# Reading an antibody interface on a SAM domain protein, change by change

The surface this antibody covers is mostly helical, with a few loops alongside. It mixes nonpolar side chains with lysines and other charged residues, and it belongs to sterile alpha motif domain-containing protein 12-like from the fish group Clupeocephala.

Target sequence: MSLPKRVSLWTMEDVFDWVKEKHPYQKSVLQLAIVKHDISGPPLLMMGEHQLERMGVKGEHLQDILLDILRLRVQEKLENINIFSGEGFYSLLLKR

Starting antibody Fv: VH: EVQLVESGGGLVQPGRSLRLSCTASGFTLSEELMSWVRQAPGKGLEWVAEIIKNKNLYHTEYAESVKGRFTISRDDSKSIVYLQMNSLRTEDTALYYCTRDDLDEDDDGRDDYLGMGVWGKGTTVTVSS VL: DIQMTQSPSSVSASVGDRVTITCRASQSIGDNLNWYQQKPGKAPKLLIYAASSLLSGVPSRFSGSGSGTDFTLTISSLQPEDFASYFCQQNVPDPRTFGGGTKVEME

Structure prediction before any mutation:
Amino acid sequence: MSLPKRVSLWTMEDVFDWVKEKHPYQKSVLQLAIVKHDISGPPLLMMGEHQLERMGVKGEHLQDILLDILRLRVQEKLENINIFSGEGFYSLLLKR
Amino acid sequence: EVQLVESGGGLVQPGRSLRLSCTASGFTLSEELMSWVRQAPGKGLEWVAEIIKNKNLYHTEYAESVKGRFTISRDDSKSIVYLQMNSLRTEDTALYYCTRDDLDEDDDGRDDYLGMGVWGKGTTVTVSS
Amino acid sequence: DIQMTQSPSSVSASVGDRVTITCRASQSIGDNLNWYQQKPGKAPKLLIYAASSLLSGVPSRFSGSGSGTDFTLTISSLQPEDFASYFCQQNVPDPRTFGGGTKVEME
């Protein structure tokens, strides 16, 4: 799997590739939900239990998918911090 | 009414090619997950291939037993799903079904995933000398 | 892949009989199991999804039960139109796999 982009920039194809890697056993239900609801990176990052249930995802599979979405949110926040820390933090220290 | 009708089956020799068609009516293919499923004589059902497409995604997947030999495709303007079967082997002899996965909204607005909810009655492919 | 073991492979029964068909999954599938009916030359027809949910228009003599690995389709009083083959299918996780089928035939 090669998804080097920020999650907020993921296309529907990128989201589907992520599903194939992380949840291959739920591929069919998830890919149908992704297409039906136009799930790209930004909508994926905002999904919670309620949204997944409404899309047909149930039970313990729901919890596994929710955990992986949480990991994506953390990853996206860490990428924001890295960009800010690389320029903003250094700039703040130098311009004082 | 929602209906799937398969055609194009027949008797062919090993190594030859055959193209199956699945004509869909009562719905638009454009966002549907469509599959081919086969049943060899005296055997269970086996998923063969799937296709899903919209303006932002085009995805096909194949069972290992047919990868590289079979190609699933579709023509949305004609509402037809195709299975191009090349390099046919005797073990490809089967009744081939076209299916649609259903993700239907119930009365309270939740999607119910029904799996392969719509099937055709199949078309027979016989591969023998 | 999840292996679905369906039994019996056939049953001879009379109108009015109670018929029970079972499917066993090689590992837990929750309630992600469908039951289908198929008559010769006809498309398979979905009867039950989510192990026990009866589709609209399916007679109430059909019922499904089970969760995890062991599932049962029951026809409480067999009718002439119920002589057919029946298949189970698991649909989560992927790939989707099927039971070997059960032919219900007239005694």
């Amino acid at each position: 799997m090669s998804l080097p982009k920020r999650v907020s920039l993921w296309t529907m194809e990128d989201v589907f590739d992520w599903v194939k890697e992380k949840h291959p056993y739920q591929k069919s239900v998830l890919q149908l939900a992704i297409v039906k609801h136009d799930i790209s990176g930004p909508p994926l990052l905002m999904m919670g239990e309620h949204q997944l249930e409404r899309m047909g995802v149930k039970g313990e599979h729901l919890q596994d998918i929710l955990l992986d979405i949480l990991r994506l949110r953390v990853q996206e926040k860490l990428e924001n911090i890295n960009i800010f820390s690389g320029e903003g933090f250094y700039s703040l220290l130098l311009k004082r | 009414e929602v209906q799937l009708v398969e055609s194009g089956g027949g008797l062919v020799q090993p190594g030859r090619s055959l193209r199956l068609s699945c004509t869909a009516s009562g719905f638009t293919l454009s966002e549907e997950l469509m599959s081919w499923v086969r049943q060899a004589p005296g055997k269970g059902l086996e998923w063969v291939a799937e296709i899903i497409k919209n303006k932002n995604l085009y995805h096909t997947e194949y069972a290992e037993s047919v990868k590289g030999r079979f190609t699933i495709s579709r023509d949305d303007s004609k509402s037809i799903v195709y299975l191009q079967m090349n390099s046919l082997r005797t073990e490809d002899t089967a009744l081939y079904y076209c299916t649609r996965d259903d993700l239907d909204e119930d009365d309270d607005g939740r999607d119910d995933y029904l799996g392969m909810g719509v099937w055709g009655k199949g078309t027979t492919v016989t591969v023998s000398s | 892949d999840i292996q679905m073991t369906q039994s019996p492979s056939s049953v001879s029964a009379s109108v009015g009989d109670r018929v029970t068909i079972t499917c066993r999954a090689s590992q837990s599938i929750g309630d992600n199991l469908n039951w289908y009916q198929q008559k010769p030359g006809k498309a398979p027809k979905l009867l039950i999804y989510a192990a026990s949910s009866l589709l609209s228009g399916v007679p109430s003599r059909f019922s499904g039960s089970g969760s995890g690995t062991d599932f049962t389709l029951t026809i409480s009083s067999l009718q002439p139109e119920d002589f057919a083959s029946y298949f189970c299918q698991q649909n989560v996780p992927d790939p989707r796999t099927f039971g070997g089928g059960t032919k219900v035939e007239m005694e």

Antibody residues are labelled VH or VL, and numbering runs sequentially along each chain. Each variant is built on the incumbent, the best design so far, and compared with it. Every structure and every effect on binding here comes from computation, with nothing measured.

## 1. VH D112V

VH D112V, in CDR-H3, gives far higher predicted affinity and becomes the incumbent. The aspartate forms a salt bridge with target K58, whereas valine has no consistent partner. Elsewhere, VH E105 gains a salt bridge to target K36, while VH E50 and I52 lose contacts. This exchange does not readily explain so large a gain, though removing a charge from a very acidic loop may help it settle.

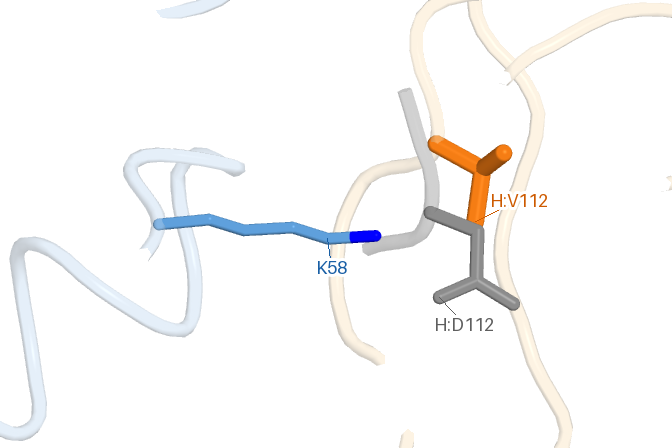
VH D112V, with the old side chain in gray, the new one in orange and target K58 in blue. Only one of the repeated predictions is pictured each time, with dashes for its possible hydrogen bonds; a bond that most other predictions lack is treated as absent in the text.

## 2. VH L57Y/D111K and VL N32V/D94Q

Combining VH L57Y/D111K with VL N32V/D94Q ranks far worse. In the incumbent, VH L57 rests against target M12, E13 and F16, VH D111 pairs with target K36, and VL D94 pairs with target K27. VL N32 has no regular contact. The variant cannot be placed reliably on the target. Repulsion between the new lysine and target K36 is plausible, but any of the changes could contribute.

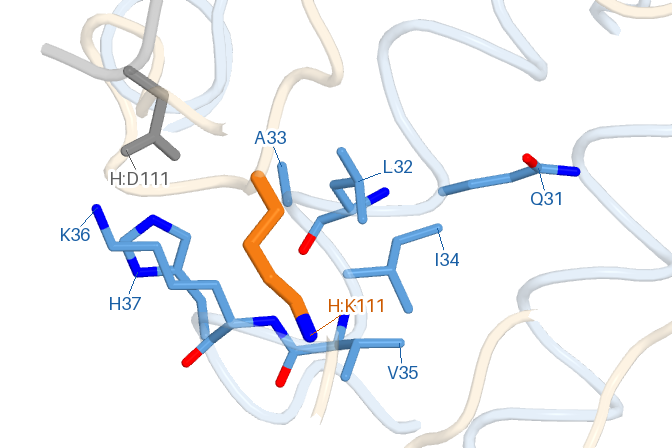
VH D111K overlaid on the incumbent's pose, beside target Q31 through H37.

## 3. VH Y58P/L103V/D111F and VL D94N

With VH Y58P/L103V/D111F and VL D94N, predicted affinity is far lower. VH F111 trades polar side-chain bonds for packing against target A33, K36 and M55. The shorter VH V103 keeps target L32 but loses K36, and VL N94 gives up the salt bridge to target K27. VH P58 only grazes the target, yet it may distort CDR-H2, since neighbouring VH L57 loses target F16. These effects cannot be separated.

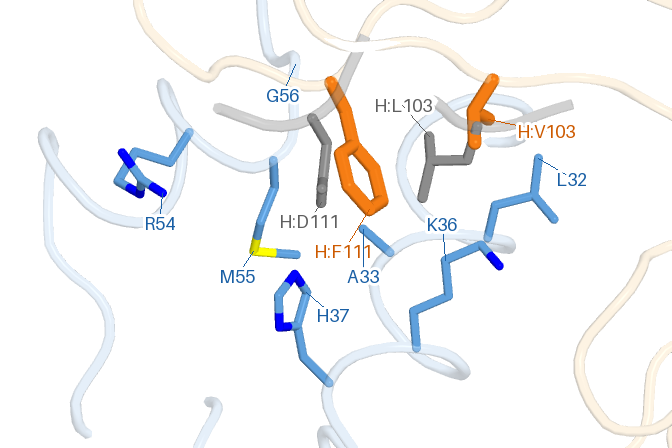
VH D111F and L103V with target residues including L32, A33, K36 and M55.

## 4. VH L33V

VH L33V, in CDR-H1, ranks far worse. The leucine lies against target L32, and with valine the model finds no dependable binding arrangement. Valine is also nonpolar, but it is shorter and branches closer to the backbone, so reach and shape probably matter here.

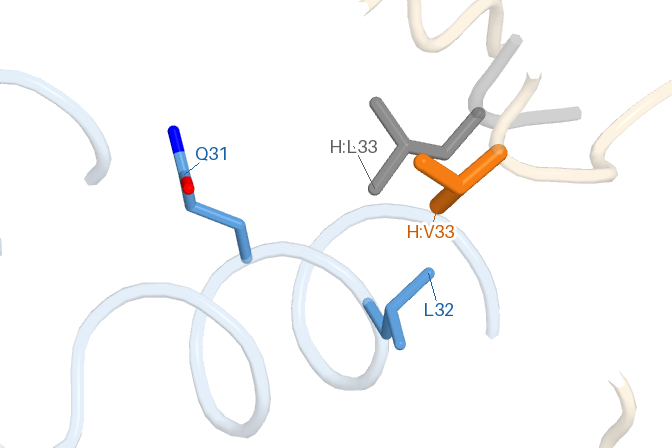
VH L33V next to target Q31 and L32.

## 5. VH D111L

Predicted affinity is higher with VH D111L, and the change is carried forward. The aspartate makes a salt bridge to target K36 and a hydrogen bond to target H37. Leucine gives these up and nestles against target A33, K36 and M55, keeping the backbone hydrogen bond with target R54. VH L103 and E105 also lose touch with target K36.

The site seems to suit a nonpolar residue. A lysine offers a hydrocarbon stem as well as a charged tip, and leucine avoids the cost of stripping water from an aspartate. Phenylalanine packs similarly in variant 3, where its bulk or the accompanying changes may cancel any benefit.

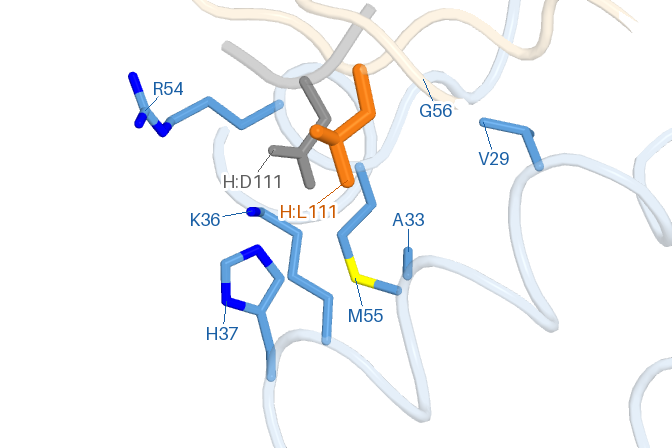
VH D111L among target residues including A33, K36, H37, R54 and M55.

## 6. VL N91T

VL N91T, in CDR-L3, ranks worse. Both residues make a backbone hydrogen bond to target S28, so the contacts leave the drop unexplained. Branched threonine may suit the loop's shape less well.

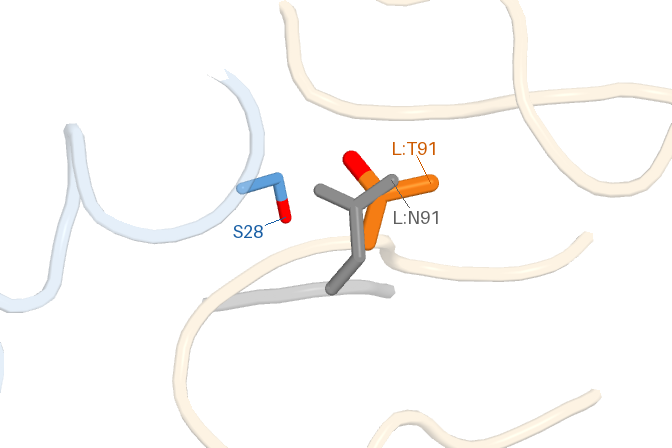
VL N91T beside target S28.

## 7. VH I52V/N54A and VL N91S/V92Y

Together, VH I52V/N54A and VL N91S/V92Y give much lower predicted affinity. In the incumbent, VH I52 contacts target F16 and V35, while VH N54 only skims the surface. VL N91 and V92 form backbone hydrogen bonds to target S28 and K27, respectively, and the valine leans on target P24 and Y25. With no trustworthy pose for the variant, the loss cannot be assigned to either chain.

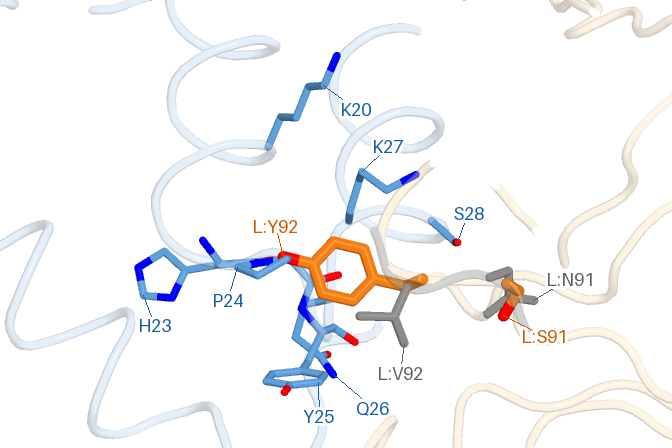
VL V92Y and N91S superimposed on the incumbent's pose, near target K20 and H23 through S28.

## 8. VL N91Y

The VL N91Y variant ranks far worse. Tyrosine keeps the backbone hydrogen bond to target S28 and adds packing there. Across the interface, however, VH L57 loses target M12 and VH L111 loses target K36, which now meets VH E32 and L103. The large ring may shift the whole antibody, making its extra local contact a poor trade.

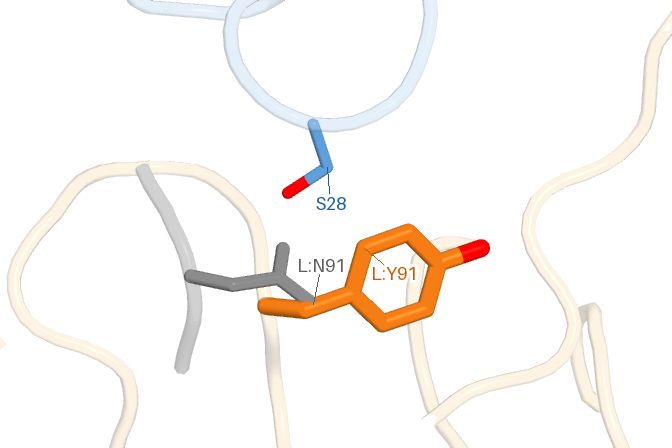
VL N91Y with target S28.

## 9. VL P93G

VL P93G ranks better and joins the incumbent. Proline only brushes target K27, whereas glycine forms a backbone hydrogen bond to it. Proline's ring restricts the main chain and leaves it without an amide hydrogen. Glycine lifts both limits, which probably helps CDR-L3 meet the target.

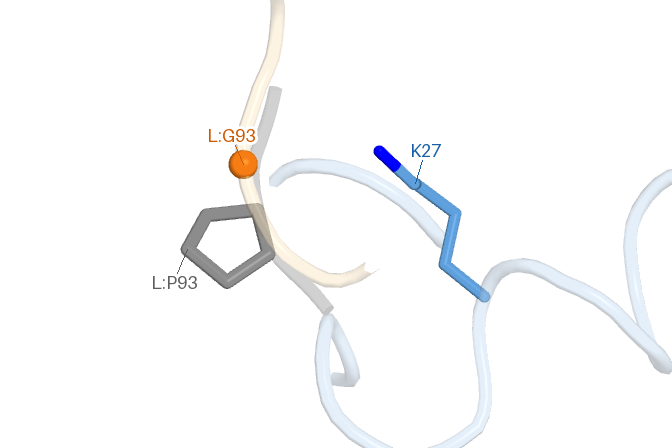
VL P93G beside target K27.

## 10. VH L33V and VL G30F/D31N/V92N

Predicted affinity is far lower for VH L33V with VL G30F/D31N/V92N. The changes shorten the side chain facing target L32, add bulk near target Y25, neutralize the charged partner of target K58 and put a polar group by target P24. No reliable pose emerges. VH L33V is very damaging alone in variant 4, so this says little about the VL changes.

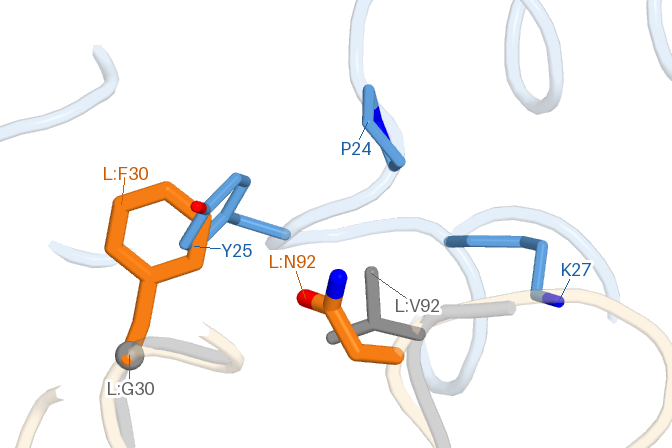
VL V92N and G30F laid onto the incumbent's pose, with target P24, Y25 and K27.

## 11. VH Y113I

VH Y113I, in CDR-H3, ranks far worse. Tyrosine spreads across target S28, V29 and L32, while the isoleucine variant has no convincing placement. A compact, branched side chain probably cannot cover this stretch of helix as the broad ring does.

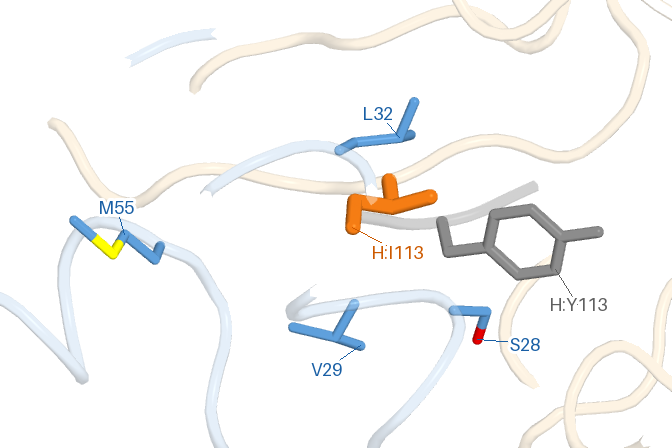
VH Y113I with target S28, V29, L32 and M55.

## 12. VH D108N/G109I/R110S and VL G93A

Making VH D108N/G109I/R110S alongside VL G93A leaves predicted affinity far lower. In the incumbent, VH R110 lies along target E53 and R54, VH D108 and G109 lightly touch target R54, and VL G93 hydrogen-bonds to target K27. Losing the long arginine or the flexible glycines could hurt, but the new pose is too uncertain to tell.

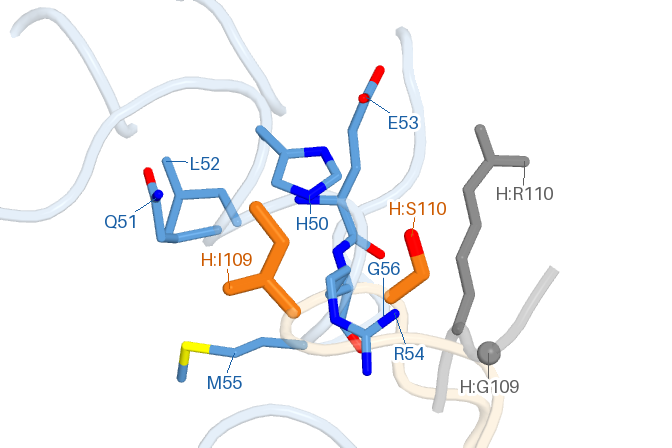
VH R110S and G109I overlaid on the incumbent's pose, near target H50 through G56.

## 13. VH E31G/Y58K and VL S28I/A50D

VH E31G/Y58K with VL S28I/A50D ranks better, and all four changes are kept. In CDR-L2, VL D50 turns a glancing contact with target K58 into a salt bridge. VH G31 gives up most of the contact with target V35, which VH L57 now reaches. VH position 58 still grazes target E13, and VL position 28 retains its backbone hydrogen bond to target Y25.

VL D31 also comes near the like charge of target E60, a possible cost. The new salt bridge is an appealing explanation for the gain, but it is not tested alone.

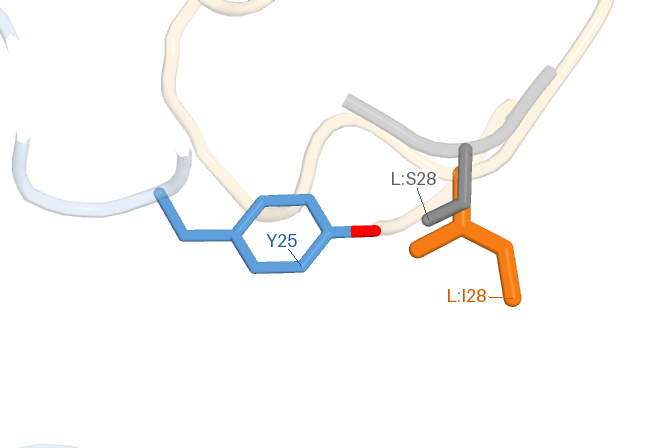
VL S28I next to target Y25.

## 14. VL D94P

With VL D94P, predicted affinity is much lower. By this stage the aspartate lies against target K20 and forms a salt bridge with it, while proline merely skims target K27 and S28. Hydrogen bonding to target S28 moves from VL N91 to VL V92 and R96. VL I28 also loses target Y25, and VH L57 loses target V35. Both the missing charge and a reshaped loop may contribute.

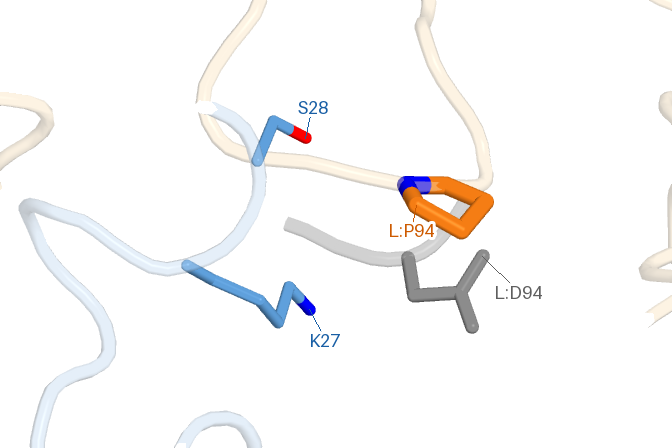
VL D94P near target K27 and S28, with the incumbent laid onto the variant's pose.

## 15. VL I28S

VL I28S restores the starting serine in CDR-L1 and ranks about the same, so the incumbent keeps isoleucine. The backbone hydrogen bond to target Y25 persists with either residue. This suggests that the gain in variant 13 lies among its other changes.

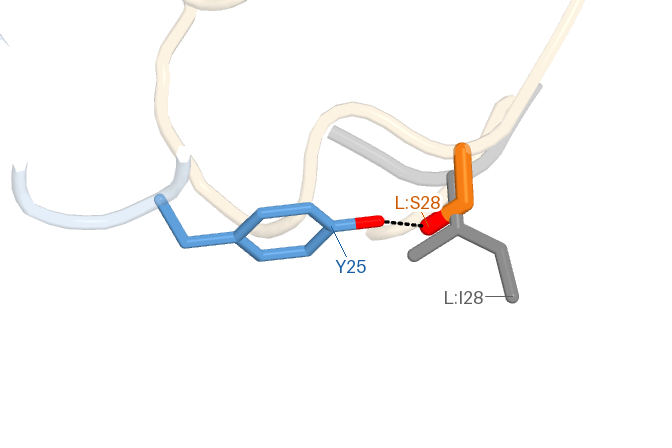
VL I28S beside target Y25.

## 16. VH K55E/K58D/L103D and VL V92Y

The combination of VH K55E/K58D/L103D and VL V92Y ranks far worse. VH positions 55 and 58 have little or no target contact before or after. VH D103 abandons target L32 for a salt bridge with target K36. VL Y92 keeps target Y25 but exchanges target P24 and K27 for Q26 and H61.

Other polar contacts appear, while VH L57 loses target V35 and VL I28 loses target Y25. Lost nonpolar packing may outweigh the new bonds, although no single change can be blamed.

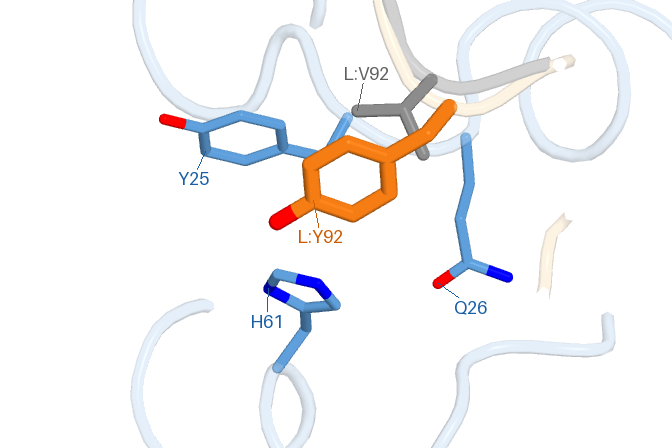
VL V92Y with target Y25, Q26 and H61, the incumbent superimposed on the variant's pose.

## 17. VL I28M

VL I28M leaves predicted affinity essentially unchanged, and the incumbent stays. Methionine makes the same backbone hydrogen bond to target Y25 as isoleucine and serine, so the side chain appears to matter little.

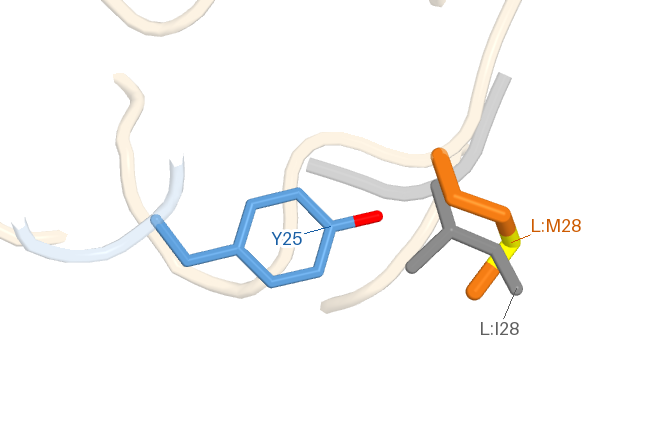
VL I28M with target Y25.

## What this target wants from a binder

The best design is variant 13, which ranks far better than the start and has a confidently predicted interface. It carries VH E31G/Y58K/D111L/D112V and VL S28I/A50D/P93G.

Final sequence: VH: EVQLVESGGGLVQPGRSLRLSCTASGFTLSGELMSWVRQAPGKGLEWVAEIIKNKNLKHTEYAESVKGRFTISRDDSKSIVYLQMNSLRTEDTALYYCTRDDLDEDDDGRLVYLGMGVWGKGTTVTVSS VL: DIQMTQSPSSVSASVGDRVTITCRASQIIGDNLNWYQQKPGKAPKLLIYDASSLLSGVPSRFSGSGSGTDFTLTISSLQPEDFASYFCQQNVGDPRTFGGGTKVEME

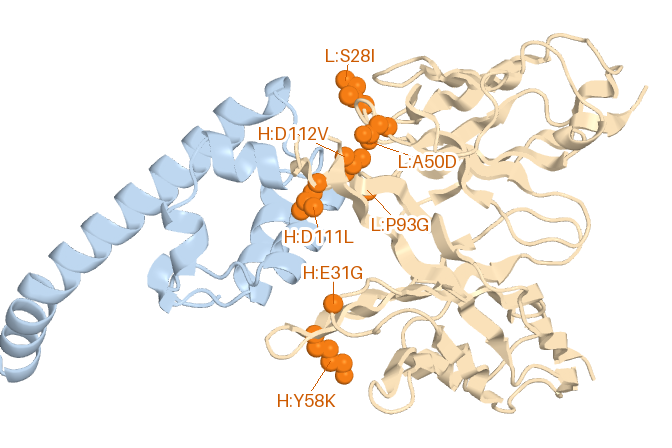
The whole final complex, with the target in pale blue, the antibody in pale orange and side chains that differ from the start as orange spheres.

The predictions favor a VH that covers the target's helices with sizeable nonpolar side chains. VH L33, L103 and Y113 converge on target L32, and single changes support leucine at VH 33 and a broad ring at VH 113. VH I52 and L57 cover target F16 and V35, though neither is varied alone. Leucine is preferred to aspartate at VH 111, against target A33, K36 and M55, as is valine at VH 112, for less clear reasons.

On the VL side, the predictions favor backbone hydrogen bonds to target Y25, K27 and S28, with asparagine at VL 91 and glycine at VL 93. Compact VL V92 sits against target P24 and Y25, while VL 28 tolerates serine, isoleucine or methionine. Acidic residues meet the nearby lysines: VL D94 pairs with target K20, and VL D31 and D50 with target K58.

The models argue against trimming the side chains around target L32, putting threonine or tyrosine at VL 91, or placing proline at VL 93 or 94. They also caution against keeping a salt bridge for its own sake, since replacing either VH D111 or D112 removes one and still gives higher predicted affinity with the right-sized leucine or valine described above.